# Designing a minibinder for a DUF86 domain-containing protein

Target sequence: MKRKSEHYVEDVLTSIVKIKSFVKGISIEEFLLDEKTQYAVVRAFEIIGEATKKISDDVKIKHPEIPWRDITGMRDILAHEYIDVDLRTIWETIQNDLPYIEKIFNELLKETNKSDTIF

Starting binder: DEEARRELRRRAPRHRDELEELAREFRELLRERERRGVNHFSSYRFFFFRGIDAIGDPEFFRLAARLANRMESIDEIAALLEELVRAARAR

The two are predicted to dock like this:
């Protein structure tokens, strides 16, 4: 169970790294015109939400300081509200929120590895 | 829940300047939301978490984040922040 959740935490981090790579070196104006990048970013956010949903409740109970509901709901917000939400909102999420999400998942992964003996 | 809230109020005076600044920034964010009518993924809860975390008191952060995670509206988070500001101003 704990090992399975570690894989989902890694999936979240991998998807964050992908989003950062997709938008590296481009401006918001370039992002707004780049439909291929927009699709890739939206898909990566969907993966983050799905992976977070699969993290076990025993991990989530131990970390009440992590905003599990917001991170899990990100996929539902982006998928549902994408029709009515401009791409500037997605861009702002990448710039303002993603670094904090990466920080907390890196810290979570380090704690998970600490409970296992390193070879 | 009530115990965590009491402890937050007890600690709040240590962080008065930071809490007042965060409250001001939070009110501006709420005004921007009203003007634009957009719902950002993490605009309010993540803003709160980042602001409280930046204070640099890990116990204060853990207690505040735990309460905020259980809240179901932005108004509840705003009310908690205003409560902490009021506590920070008290002797």

Every structure and every effect on binding described here comes from computation, not from experiment.

## The binder's second and third helices

Problem: The starting binder has no reliable pose, so no contacts can be assigned to it. What does R45K/R50Y, in its second helix, do?

Solution: The pair is predicted to diminish binding. The variant also lacks a reliable pose, leaving no contacts to explain why. The starting binder remains the current lead.

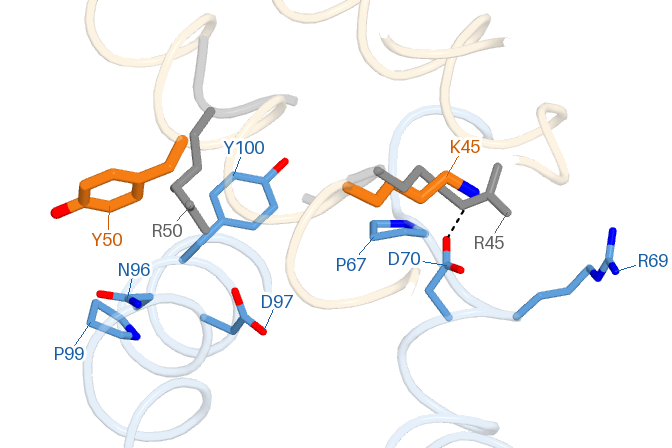
R45K/R50Y near target Asp70, Asp97 and Tyr100, with old side chains gray, new ones orange and target residues blue. Each close-up shows one of several predicted models, with close polar atoms joined by dashes; a bond that most other predictions lack is treated as absent in the text.

Problem: F49H/R66L changes the second and third helices of the same unplaced binder. How does it fare?

Solution: Predicted binding gets a large boost, and this variant becomes the current lead. Binder His49 hydrogen-bonds to the backbone of target Glu65 and packs against target Pro67 and Tyr100, while binder Leu66 rests on target Pro64. Both may help anchor this target loop, but their contributions cannot be separated.

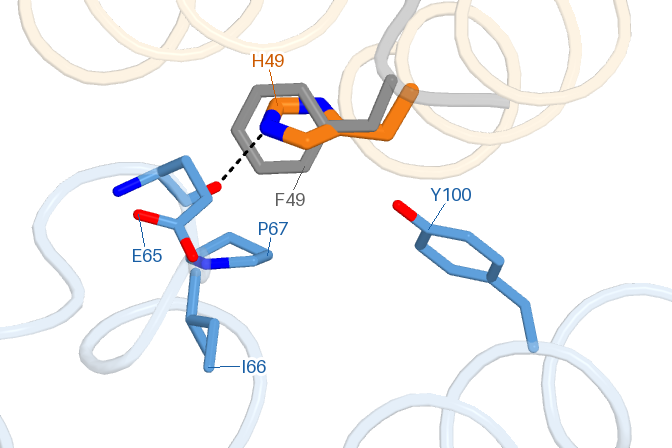
F49H beside target Glu65, Pro67 and Tyr100.

## Around target Arg69 and Asp70

Problem: Binder Arg45 forms a salt bridge with target Asp70. Binder Asn69, in the third helix, hydrogen-bonds to the backbone of target Pro64 and Glu65. What follows from R45H/N69H?

Solution: The pair is predicted to be harmless but no improvement, and the lead stays. Binder His45 hydrogen-bonds to target Asp70, and binder His69 makes a backbone hydrogen bond with target Arg69. New bonds may roughly offset those lost.

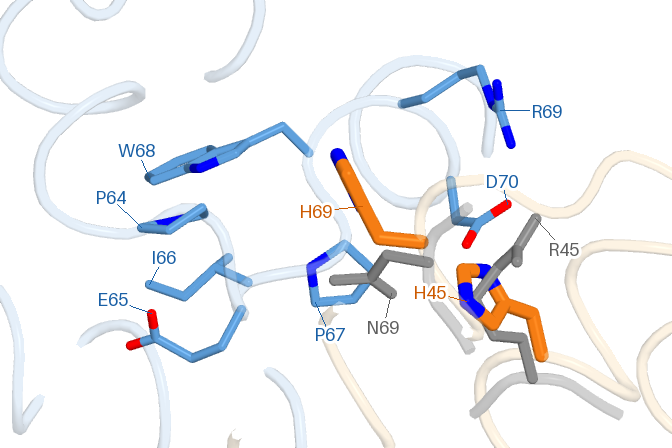
R45H/N69H with target residues Pro64 through Asp70.

Problem: Binder Glu32, in the first helix, lies near the like-charged target Glu92, and binder Glu72, in a loop, pairs with target Arg69. What does E32R/E72Y do?

Solution: It is predicted to be harmful and is dropped. Binder Arg32 finds no lasting partner, and binder Tyr72 only packs against target Arg69. The lost salt bridge may outweigh any relief from repulsion.

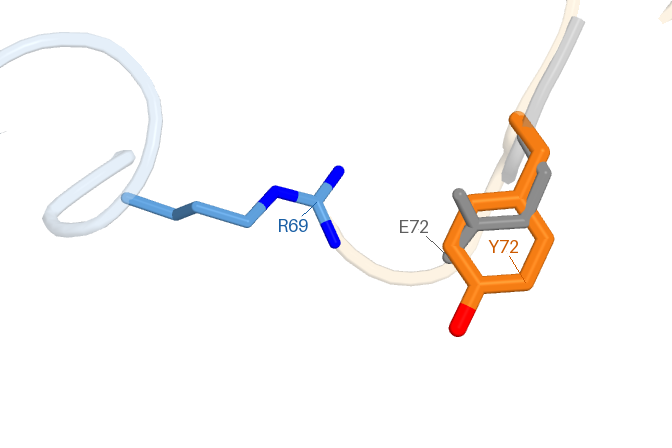
E72Y next to target Arg69.

## The face around target Asp97

Problem: Binder Phe46, in the second helix, packs against target Pro67, Asp70, Ile71, Asp97 and Ile101. What happens when F46Y adds a hydroxyl?

Solution: The substitution is predicted to diminish binding, so Phe46 stays. Tyrosine keeps those contacts and adds target Met74, but binder His49 loses its backbone hydrogen bond and binder Arg33 its salt bridge with target Glu92. The larger side chain may nudge the binder out of register.

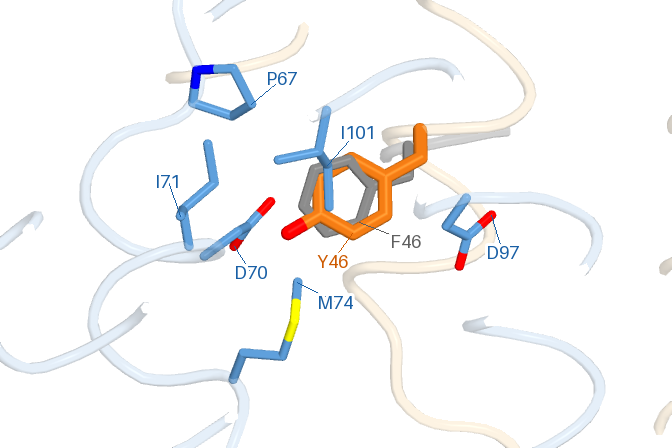
F46Y among target Pro67, Asp70, Ile71, Met74, Asp97 and Ile101.

Problem: Binder Arg36, in the first helix, pairs with target Glu92. Binder Arg50 pairs with target Asp97, hydrogen-bonds to the backbone of target Asn96 and packs against target Tyr100. How does R36Y/R50M compare?

Solution: It is predicted to be very harmful and is discarded. No reliable pose remains, plausibly because two salt bridges disappear together.

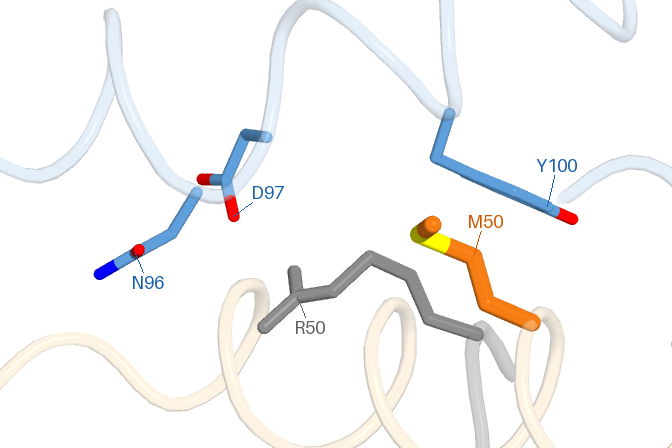
R50M facing target Asn96, Asp97 and Tyr100.

Problem: What about R50V alone, putting a short hydrophobic side chain where binder Arg50 meets target Asn96, Asp97 and Tyr100?

Solution: Predicted binding is greatly diminished, and Arg50 stays. Valine still touches target Tyr100 but makes neither the salt bridge nor the hydrogen bond. This position appears to need arginine's reach and charge.

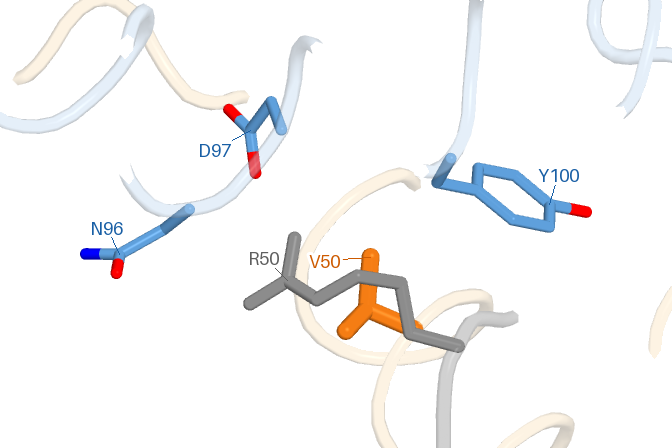
R50V with target Asn96, Asp97 and Tyr100.

Problem: R33T/F46Y changes binder Arg33, a first-helix partner of target Glu92, along with the ring lying against target Pro67 and Ile101. What is the effect?

Solution: The pair is predicted to diminish binding sharply and is rejected. Binder Thr33 has no stable contact, and binder His49 again loses its hydrogen bond. Since F46Y alone costs less, Arg33 probably contributes to the interface.

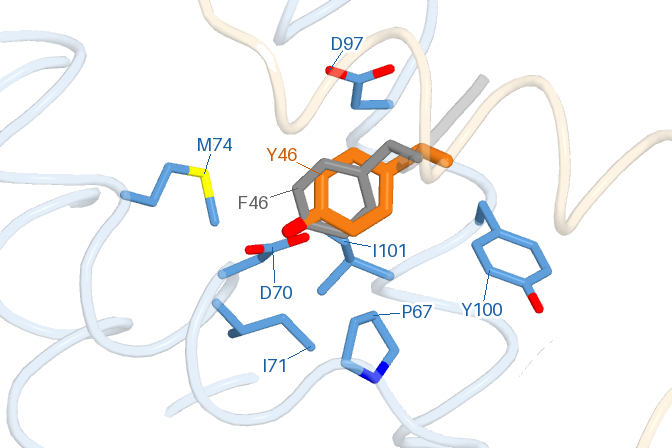
F46Y near target Pro67, Asp70, Asp97 and Ile101.

Problem: F46L puts a smaller, nonaromatic side chain into the patch that binder Phe46 shares with target Pro67, Asp70, Ile71, Asp97 and Ile101. Does it help or hurt?

Solution: Leucine is predicted to be helpful and joins the current lead. It keeps target Pro67, Asp70 and Asp97 but gives up both isoleucines. The contacts do not explain the gain, though the results for tyrosine and leucine together suggest limited room.

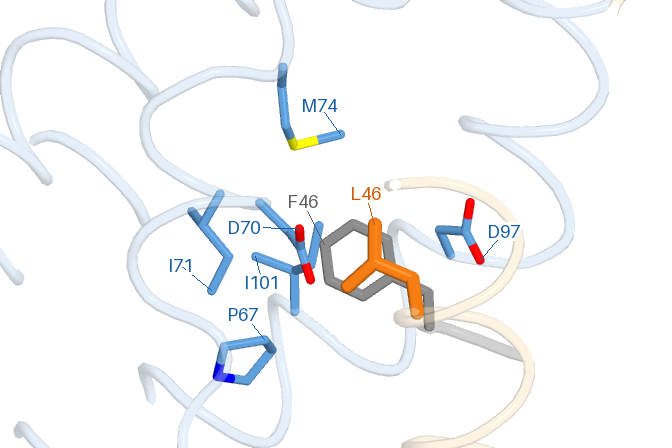
F46L amid target Pro67, Asp70, Ile71, Asp97 and Ile101.

## The target loop from Pro64 to Pro67

Problem: Binder His49 bonds to the backbone of target Glu65 and packs against target Pro67 and Tyr100. What does H49E do?

Solution: It is predicted to be harmful, so His49 stays. Glutamate keeps the packing but loses the hydrogen bond, probably because a carboxylate cannot donate one. Its charge may also sit poorly near target Glu65.

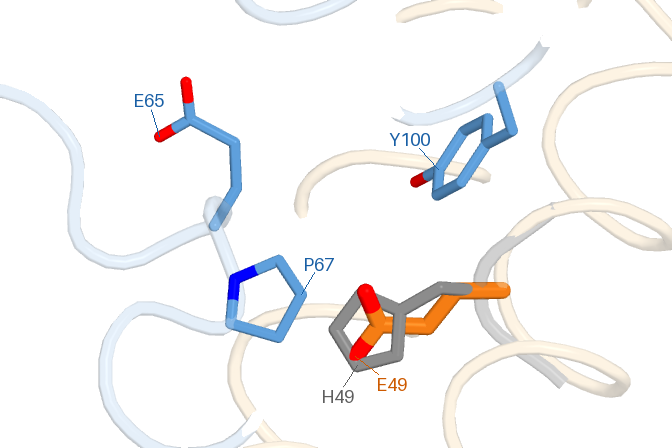
H49E beside target Glu65, Pro67 and Tyr100.

Problem: In the current lead, binder Asn69 hydrogen-bonds to the backbone of target Pro64, Glu65 and Ile66. How does N69Y fare?

Solution: Tyrosine is predicted to diminish binding greatly and is not kept. Those bonds vanish, leaving only a backbone bond with target Arg69. Histidine was tolerated here alongside R45H despite losing such bonds, so tyrosine's bulk is probably part of the cost.

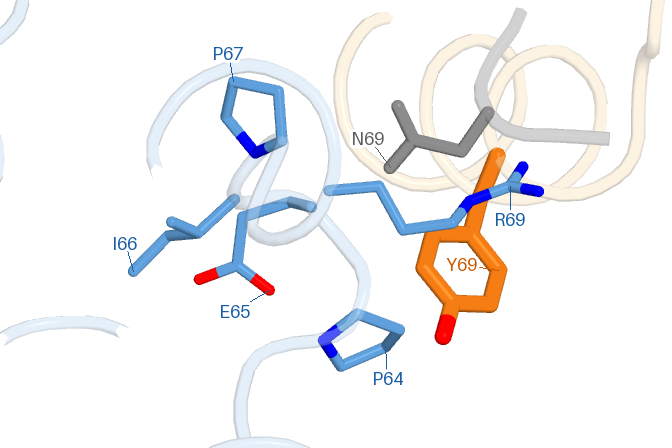
N69Y with target Pro64 through Pro67 and Arg69.

Problem: Binder Ala65, in the third helix, touches target Glu65. What results from A65K/N69Y, which places a lysine there and also replaces the loop-binding Asn69?

Solution: A severe loss of binding is predicted, and the lead is unchanged. The variant has no dependable pose. Any attraction between the lysine and target Glu65 apparently fails to make up for the tyrosine.

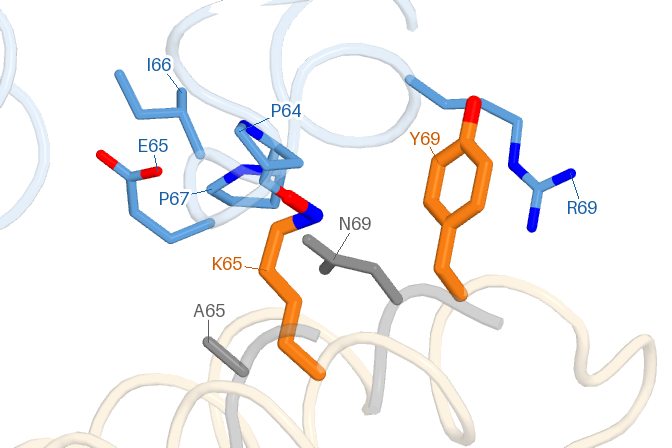
A65K/N69Y by target Pro64 through Pro67 and Arg69.

## The edges of the interface

Problem: Binder Arg36 bonds to target Thr89 and pairs with target Glu92. Binder Asp53, in the second helix, packs against target Tyr100 and pairs with target Lys103. What does R36H/D53G do?

Solution: The combination is predicted to be very harmful and is set aside. It cannot be placed reliably on the target. Two lost salt bridges are a likely cause, and glycine may also loosen the helix.

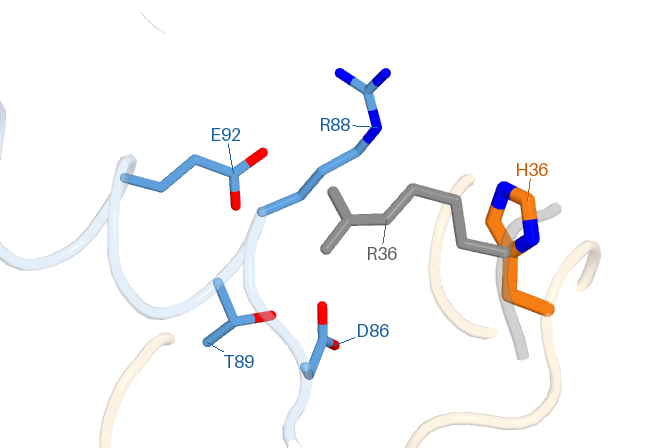
R36H near target Asp86, Arg88, Thr89 and Glu92, with the variant overlaid on the earlier design's pose.

Problem: Binder Met71, in a loop, only grazes target Arg69. What does M71L change?

Solution: It is predicted to be neutral, and Met71 stays. Leucine makes no lasting target contact, so this side chain probably matters little.

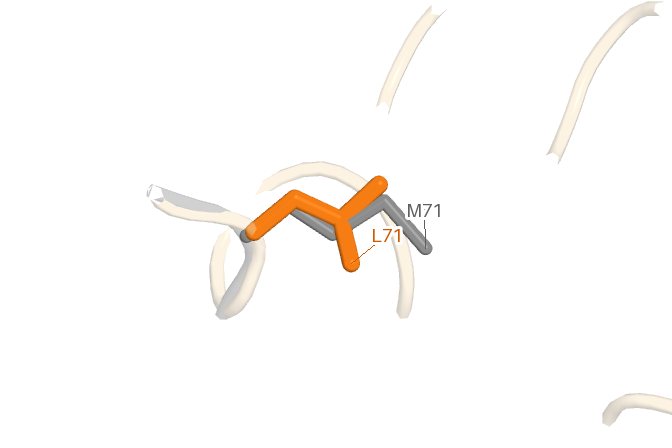
M71L, with no target residue close enough to be drawn.

## Back to target Arg69 and Asp70

Problem: Binder Arg45 pairs with target Asp70 but lies near the positive target Arg69, while binder His49 contacts target Glu65, Pro67 and Tyr100. How does R45W/H49F fare?

Solution: Predicted binding is drastically diminished, so neither substitution is kept. No trustworthy pose survives. Phe49 was also present in the unplaced starting binder, which casts suspicion on it, but tryptophan's bulk could contribute.

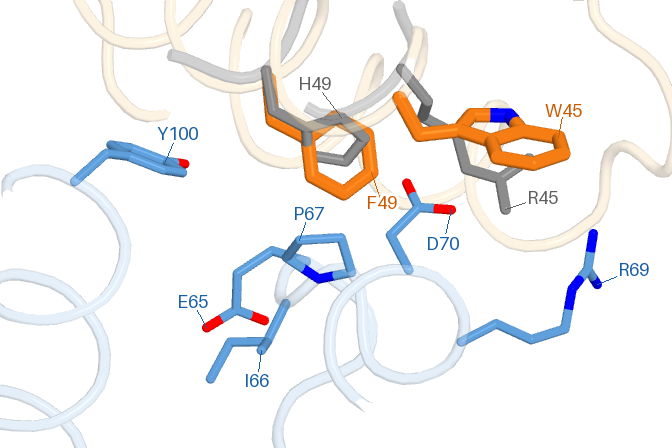
R45W/H49F near target Glu65, Pro67, Arg69, Asp70 and Tyr100.

Problem: R45F/F61T again replaces the arginine next to target Arg69 and Asp70, and changes binder Phe61, which touches target Glu65 from the third helix. What is the outcome?

Solution: The pair is predicted to boost binding and becomes the current lead. Binder Phe45 packs against target Arg69 and Asp70, while binder Thr61 has no stable contact. Trading a salt bridge for packing without charge repulsion may pay off, but neither substitution was tried alone.

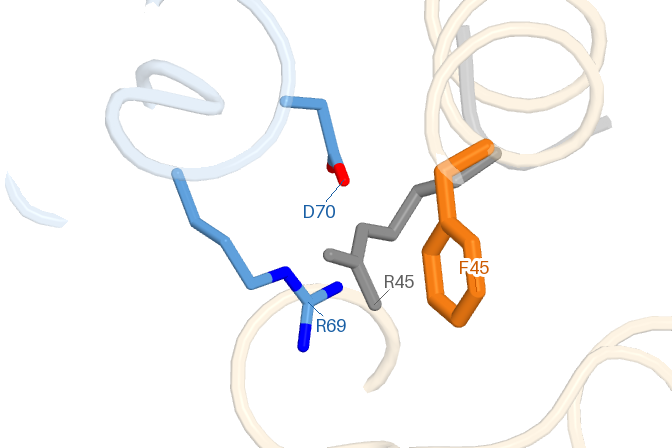
R45F against target Arg69 and Asp70.

## What this target wants from a binder

The best design carries R45F/F46L/F49H/F61T/R66L. It has a confidently modelled interface and is predicted to bind far better than the starting binder.

Final binder: DEEARRELRRRAPRHRDELEELAREFRELLRERERRGVNHFSSYFLFFHRGIDAIGDPEFTRLAALLANRMESIDEIAALLEELVRAARAR

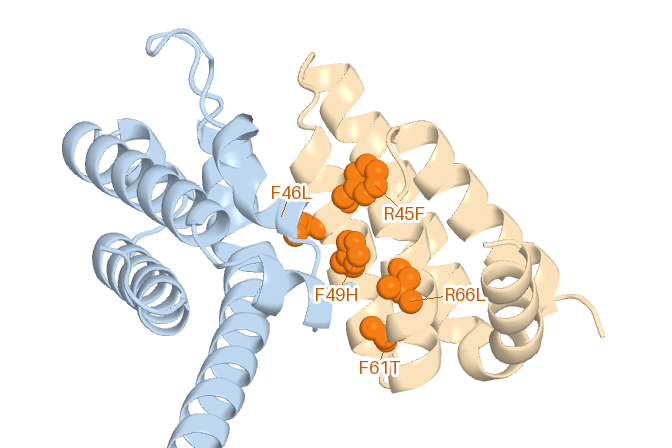
The final complex, with the target pale blue, the binder pale orange and side chains that differ from the start as orange spheres.

The predictions favor a binder whose second helix carries the center of the interface: leucine at 46 against target Asp70, Met74 and Asp97, histidine at 49 against target Pro67 and Tyr100, and arginine at 50 reaching target Asn96 and Asp97. They also favor binder Asn69, whose compact amide suits the backbone of the target's Pro64 to Ile66 loop.

Support from paired substitutions is less certain. It points to binder Phe45 over target Arg69 and Asp70, binder Leu66 on target Pro64, binder Arg33 and Arg36 facing target Glu92, and binder Asp53 facing target Lys103.

The predictions argue against tyrosine at binder positions 46 and 69, glutamate and probably phenylalanine at 49, and neutral replacements for Arg50. More contacts do not guarantee better modelled binding: here, fit and well-placed polar groups seem to matter more.